The target is a transcriptional regulator from Gallaecimonas.

Target sequence: MNQSLQFLDAAVFDEASGSIRLDATFNGWRIPCYFHASWFDESQLLAAQADDLINREQLRMEDVIEEALAAEALDVQGELHFD

Starting nanobody, numbered sequentially along the chain: QVQLVESGGGLVQAGGSLRLSCAASGRSISRYLMAWFRQAPGKEREFVAAVYYRGRTKYADSVKGRFTISRDNAKNTVFLQMNSLKPEDTAVYYCAAAPVTVGRVTVEKVTYWGQGTQVTVSS

Predicted complex (target, then binder):
């Protein structure tokens, strides 16, 4: 377990971005993380697919978020975007 | 900026082995997905292998079981161990770095390229 990394909210489909969003809490800060269609090898994400994709991929999503935080890959908005 | 310099290429007989090295400078490779691509004459540059931040690896089907990618973050170096070489492995081999947020490393997602090292496998 990495220190101070938690996933307190469920992953959900984010209508505004058309991606799956999984927020991390890291050292007390909320970090929005967006998984876009190409990360799942899809051309587009639909809300109807989201639960199945989340069920299959959530552990991998959490792993790559941990990796990206360790690599200090936050963008200028304090977010992570996976493609 | 990251600069990538490949070495270890050369001429080898079929069935032989080579170990390629990619020395990085400018930034730590610990912050990148590191990969090898290759390009044979008249062909598109193609994916060979990738090593992800936490050591997960992926390989092209044509090299699985024969090639092994690894990284040494302390030496800022990536390696490609190539065993059981075949004439069809003849190509220029390129080291590549991509953002850790990339799911599948494709040519279009690579941020930094090395200049390449020639590998020639003779019969």
């Amino acid at each position: 377990m990495n220190q101070s990394l938690q996933f307190l909210d469920a992953a959900v489909f984010d209508e505004a971005s058309g991606s799956i969003r999984l927020d991390a809490t890291f050292n007390g800060w909320r970090i929005p993380c967006y998984f876009h269609a190409s990360w799942f090898d899809e051309s587009q994400l639909l809300a109807a697919q989201a639960d199945d994709l989340i069920n299959r991929e959530q552990l991998r999503m959490e792993d790559v978020i941990e990796e990206a935080l360790a690599a200090e890959a936050l963008d200028v908005q304090g977010e992570l975007h996976f493609d | 900026q990251v600069q990538l310099v490949e070495s270890g290429g050369g001429l080898v007989q079929a069935g032989g082995s080579l170990r390629l090295s990619c020395a990085a400078s400018g930034r730590s490779i610990s912050r990148y997905l590191m990969a090898w691509f290759r390009q044979a004459p008249g062909k598109e540059r193609e994916f060979v292998a990738a090593v992800y931040y936490r050591g997960r690896t992926k390989y092209a089907d044509s090299v699985k079981g024969r090639f092994t990618i690894s990284r040494d973050n302390a030496k800022n170096t990536v390696f490609l161990q190539m065993n059981s070489l075949k004439p069809e492995d003849t190509a220029v081999y390129y080291c590549a770095a991509a953002p850790v947020t990339v799911g599948r490393v494709t040519v279009e997602k690579v941020t930094y390229w090395g200049q390449g090292t020639q590998v020639t496998v003779s019969s």

All structures and binding outcomes here are predictions from computer-built interfaces, not measurements.

The first design replaces R with K at position 31 in the binder's CDR1 and Y with V at position 53 in CDR2. R31 forms a salt bridge with target E72 and hydrogen-bonds to the backbone of A71 and E72, while Y53 rests on target E67 and A70. Do these replacements leave binding unchanged?

No, predicted binding goes up, and this becomes the template, the best design so far, on which the next is built. K31 keeps the salt bridge and lies against target A71, while V53 only grazes E67 and A71. The contacts do not explain the gain, and neither replacement can be credited alone.

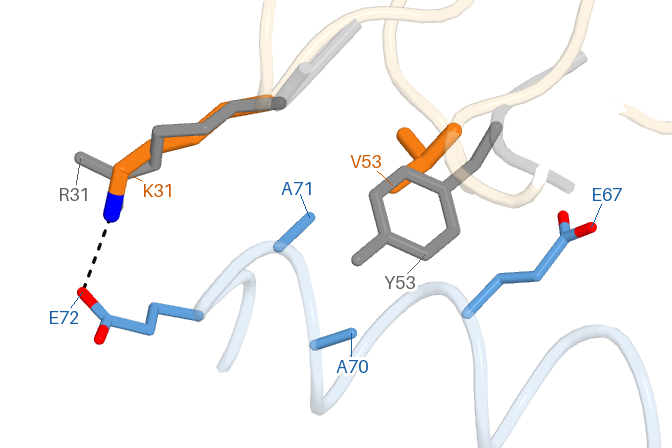
R to K at position 31 and Y to V at position 53, with old side chains gray, new ones orange and target E67, A70, A71 and E72 blue. In every panel, a dashed line is a polar contact in that particular model; only those that persist from model to model count as bonds in the text.

In CDR3, binder V102 brushes target W39 and D83. With V to L at position 102, would the binder lose grip?

No, its predicted grip stays about the same, and the template stands. Leucine makes equally faint contact. Binder V53 and R54 gain backbone hydrogen bonds to target E67 while binder K109 loses its bond to D83, changes that may offset each other.

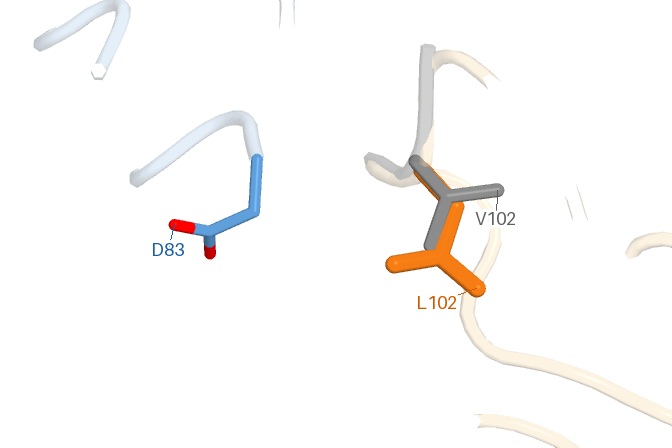
V to L at position 102, beside target D83.

Binder R56 in CDR2 lightly touches target V64 and E67. How should R to G at position 56 rank against the template?

Below it in predicted binding, with no reliable pose. Glycine removes a positive charge near an acidic helix and makes the loop more flexible, and either could be costly.

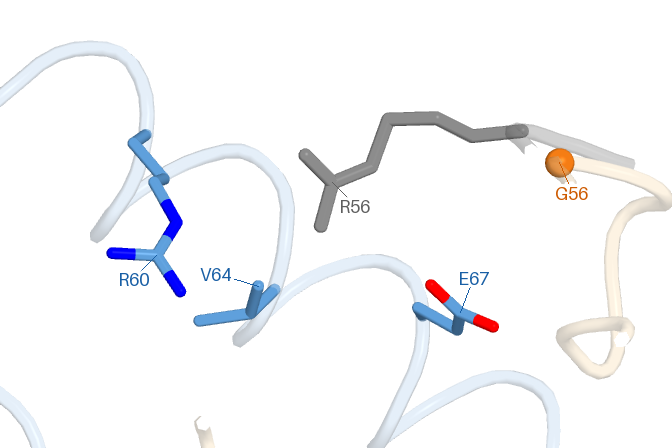
R to G at position 56, near target R60, V64 and E67.

Binder V102, at the fringe of target W39 and D83, next becomes A. Is a colleague right to think this design binds more poorly?

Yes, according to the prediction, and its placement is uncertain. Since leucine is tolerated, some hydrophobic bulk may be needed here, perhaps to support the loop.

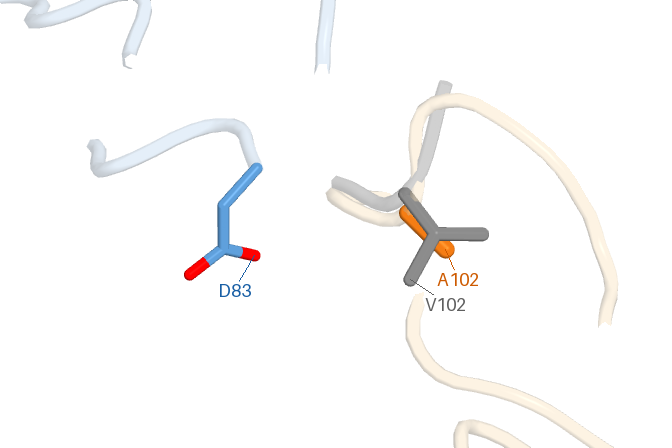
V to A at position 102, beside target D83.

In CDR3, binder T101 sits against target F82 and pairs backbone to backbone with D83, while binder K109 hydrogen-bonds to the D83 backbone. Do T to M at position 101 and K to Y at position 109 leave binding unchanged?

No, predicted binding falls sharply, and no dependable pose emerges. Both residues hold the target's C-terminal end, so either replacement could be responsible.

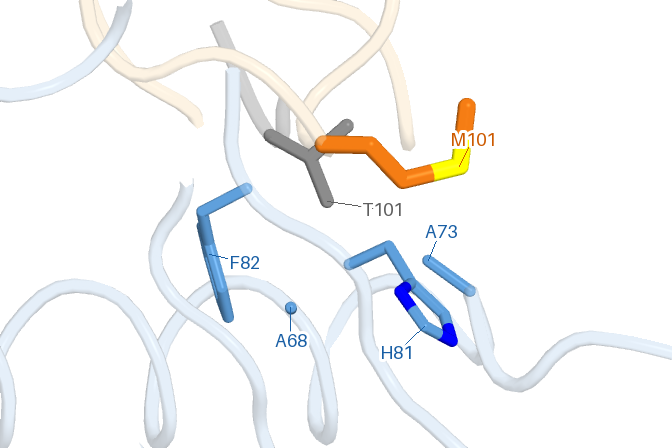
T to M at position 101, laid onto the earlier design's pose, with target A68, A73, H81 and F82.

Binder G103, also in CDR3, makes another backbone hydrogen bond with target D83. Would G to L at position 103 loosen the grip?

Yes, the predicted grip is far looser, and the binder has no clear placement. A side chain may crowd this close approach, or the loop may need a bend that glycine adopts most easily.

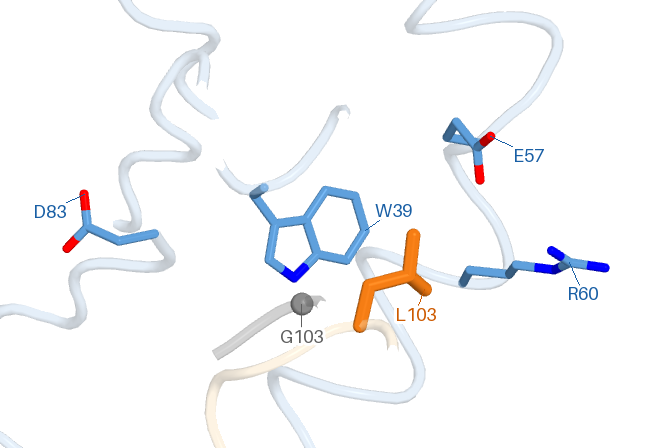
G to L at position 103, among target W39, E57, R60 and D83.

Binder K58 in CDR2 has no lasting target contact, while G103 bonds to the backbone of target D83. Where does a design with K to Y at position 58 and G to Y at position 103 rank?

Far below the template in predicted binding, without a trustworthy pose. The leucine result makes bulk at 103 the likelier cause, though the effect of Y58 cannot be separated.

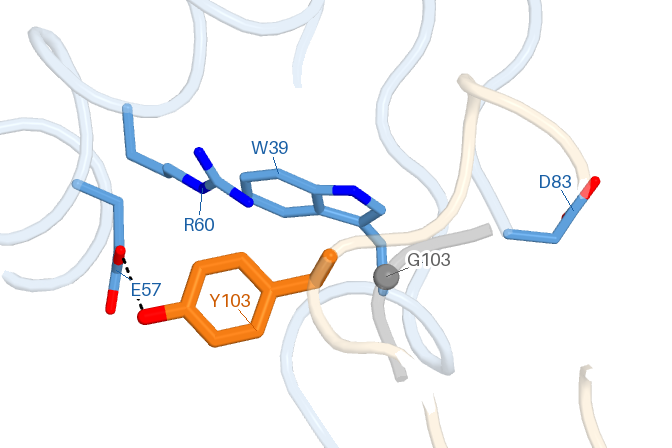
G to Y at position 103, among target W39, E57, R60 and D83.

Another design has only T to S at position 101, where threonine meets target F82 and the D83 backbone. Is it true that it binds more poorly?

Yes, it is predicted to bind far more poorly, and its pose is unresolved. Serine keeps the hydroxyl but lacks the methyl group, so threonine's branch probably matters, for packing or for keeping the backbone extended.

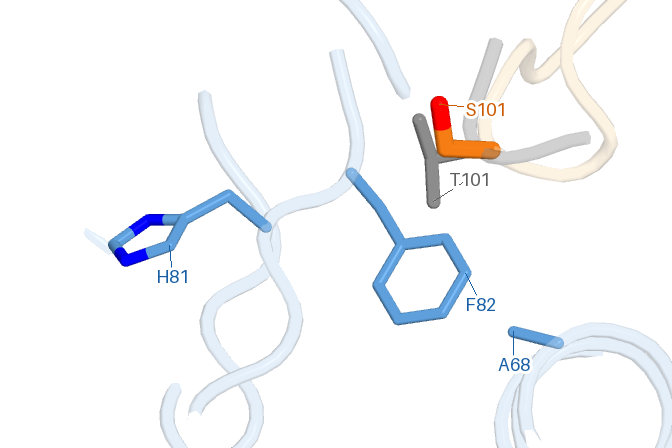
T to S at position 101, near target A68, H81 and F82.

Binder T101 and K109 both bond to the backbone of target D83, with T101 also against F82. Is binding unchanged by T to F at position 101 together with K to H at position 109?

No, computed binding drops steeply, with no settled pose. The phenyl ring may not fit, or the shorter histidine may not reach D83, and the pair cannot tell us which.

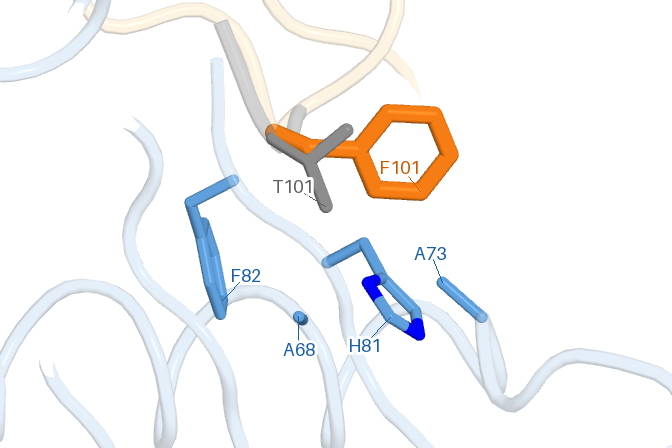
T to F at position 101, near target A68, A73, H81 and F82.

Binder V100 in CDR3 nestles against target A68 and A71. Would V to A at position 100 cost the binder its grip?

Yes, the predicted grip weakens greatly, and the pose becomes uncertain. The target's alanines offer only short side chains, so the binder probably has to supply the bulk that fills the space between them.

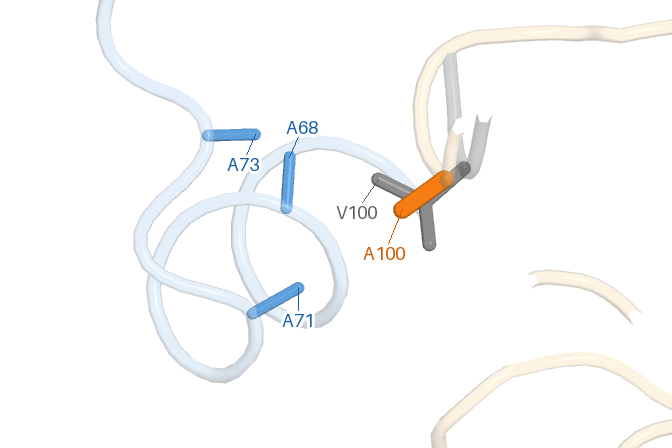
V to A at position 100, facing target A68, A71 and A73.

Binder V53 only skims target E67 and A71. How should V to S at position 53 rank?

About level with the template in predicted binding, so valine stays. Serine just grazes target E67, suggesting that this side chain contributes little in the current template.

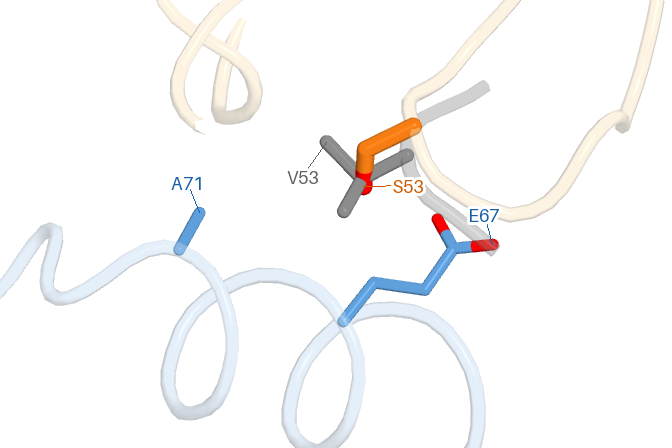
V to S at position 53, near target E67 and A71.

A colleague expects V to P at position 100, where valine contacts target A68 and A71, to bind more poorly. Does the prediction agree?

Yes, computed binding is weaker, and no firm pose is found. Proline is similar in size, but its ring restricts the backbone and probably cannot reproduce valine's branched fit.

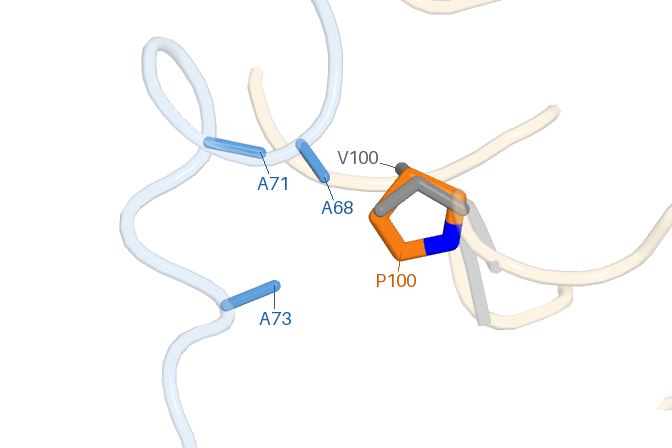
V to P at position 100, facing target A68, A71 and A73.

Does T to D at position 101, the binder residue lying on target F82 and paired with D83, leave binding unchanged?

No, predicted binding goes far down, with no convincing pose. Aspartate lacks threonine's branching, as serine does, and brings a negative charge to an aromatic contact beside the acidic C-terminus, both plausible penalties.

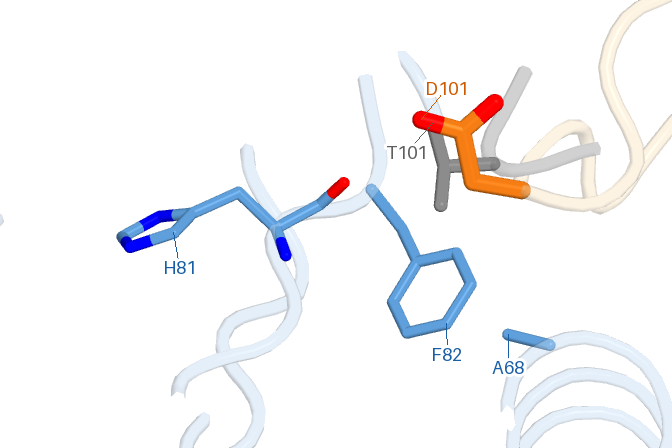
T to D at position 101, near target A68, H81 and F82.

With G to S at position 103, where glycine bonds to the backbone of target D83, would the grip loosen?

Yes, it is predicted to loosen. Serine keeps that bond and adds contact with target W39, and binder V53 gains packing and a backbone bond to E67. These contacts do not explain the loss, which may reflect strain in a loop suited to glycine.

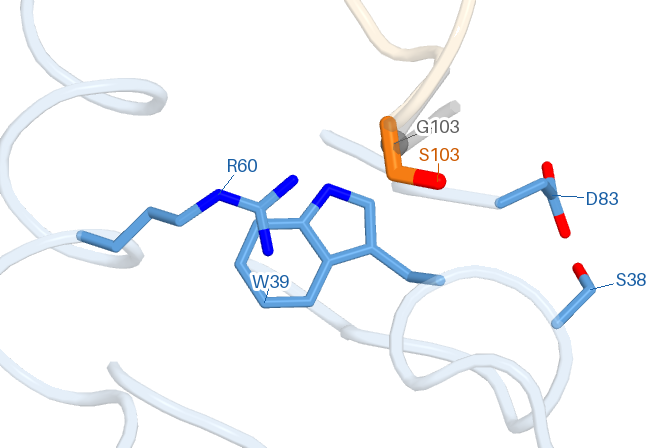
G to S at position 103, among target S38, W39, R60 and D83.

Binder R54 in CDR2 forms salt bridges with target D63 and E66 and lies along E66 and E67. How should R to L at position 54 rank?

Far above the template in predicted binding, so it becomes the new template. L54 covers target E66, E67 and A70, and its backbone bonds to E67. Binder V53 gains a backbone bond to E67 and contact with A70, while R56 settles against D63. Exposed salt bridges often yield little because water competes for the charges. Leucine probably does better by burying the helix's nonpolar surface, including the glutamates' carbon stems, and seating the loop closer.

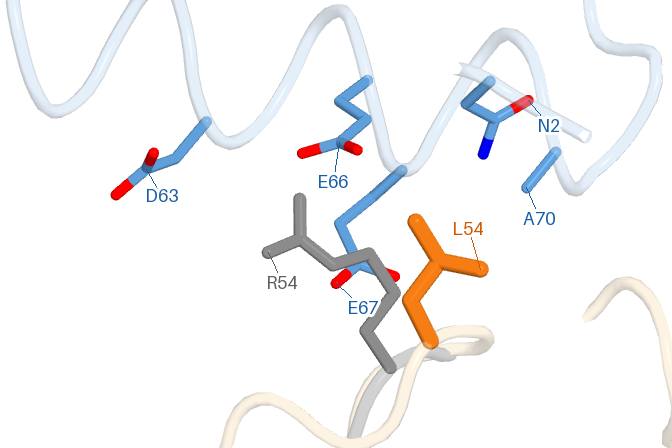
R to L at position 54, with target D63, E66, E67 and A70.

Binder L54 now covers target E66, E67 and A70, and neighboring G55 brushes E67. Is it fair to think that L to N at position 54 with G to K at position 55 binds more poorly?

Yes, predicted binding is far weaker. N54 hardly reaches target E67, K55 finds no stable partner, and binder K31, V53 and R56 lose packing on E72, A70 and D63, respectively. Losing the nonpolar contact is a plausible cause, but losing glycine may also distort the turn.

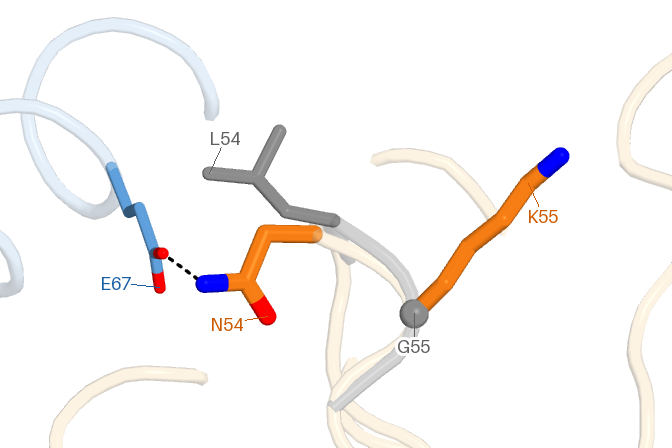
L to N at position 54 and G to K at position 55 near target E67, with the old binder laid onto the new pose.

In this template, the backbone of binder G103 bonds to both target R60 and D83. Does G to E at position 103 leave binding unchanged?

No, computed binding falls a long way. E103 keeps the D83 bond, touches target W39 and forms a salt bridge with R60. However, binder V53 and L54 lose contact with A70, and R56 loses its salt bridge with E66. Accommodating a side chain here seems to disturb the fit of CDR2.

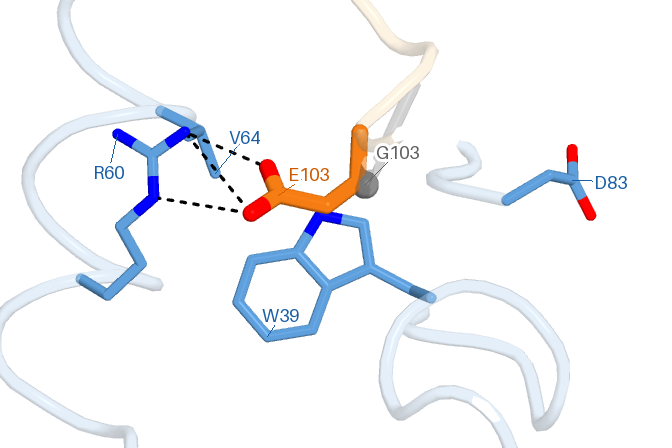
G to E at position 103, among target W39, R60, V64 and D83.

Binder V53 rests on target A70 and bonds through its backbone to E67. Would V to Y at position 53, restoring the starting residue, weaken the grip?

Yes, the predicted grip loosens. Tyrosine keeps both contacts and binder Y52 gains one with target V64, but K31 loses its packing and salt bridge with E72. The large ring may displace the neighboring CDR1.

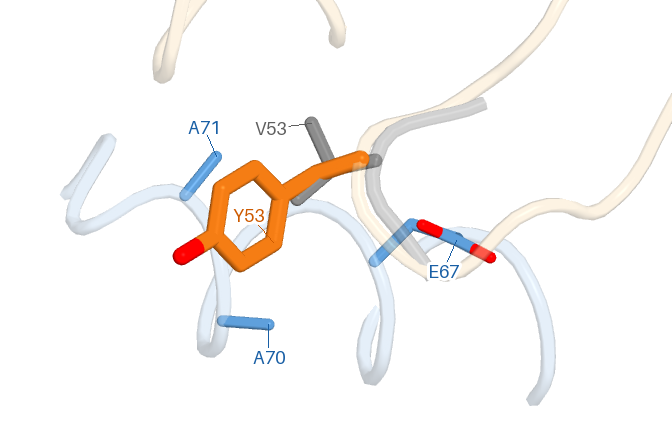
V to Y at position 53, near target E67, A70 and A71.

Binder V100 sits against target A68 and A71. Where does V to T at position 100 rank?

Far below the template in predicted binding. Threonine holds target A68 but loses A71, and binder V53 and R56 lose packing on A70 and E67. With nearly the same shape as valine, it probably suffers from placing a hydroxyl on a nonpolar patch.

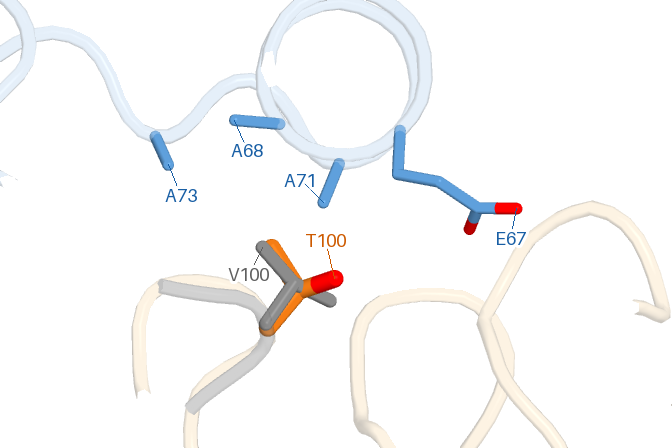
V to T at position 100, with target E67, A68, A71 and A73.

The best design overall carries R to K at position 31, Y to V at position 53 and R to L at position 54. It has a confidently modelled interface and is predicted to bind far better than the starting nanobody.

Final sequence: QVQLVESGGGLVQAGGSLRLSCAASGRSISKYLMAWFRQAPGKEREFVAAVYVLGRTKYADSVKGRFTISRDNAKNTVFLQMNSLKPEDTAVYYCAAAPVTVGRVTVEKVTYWGQGTQVTVSS

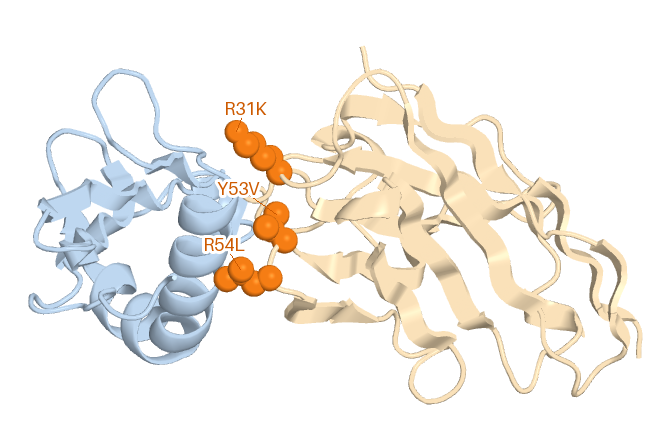
The final complex, with the target pale blue, the binder pale orange and side chains that differ from the start as orange spheres.

Against this target, the predictions favor a binder that covers the helix around D63 to A71 and pairs its backbone with terminal D83. On the helix, they favor leucine at binder position 54, a small residue at 53 and nonpolar, branched valine at 100. Positive charges flank this patch, with K31 meeting target E72 and R56 meeting D63, E66 and E67. In CDR3, they favor threonine at 101 against target F82, valine or leucine at 102 and glycine at 103. Binder R104 and K109 contact target D41 and D83, though neither is tested alone.

The predictions disfavor every side chain tried at 103, any loss of threonine's shape at 101, a smaller, polar or cyclic residue at 100, alanine at 102, tyrosine at 53 and glycine at 56. Although the target is acidic, close nonpolar packing at 54 is favored over arginine's salt bridges.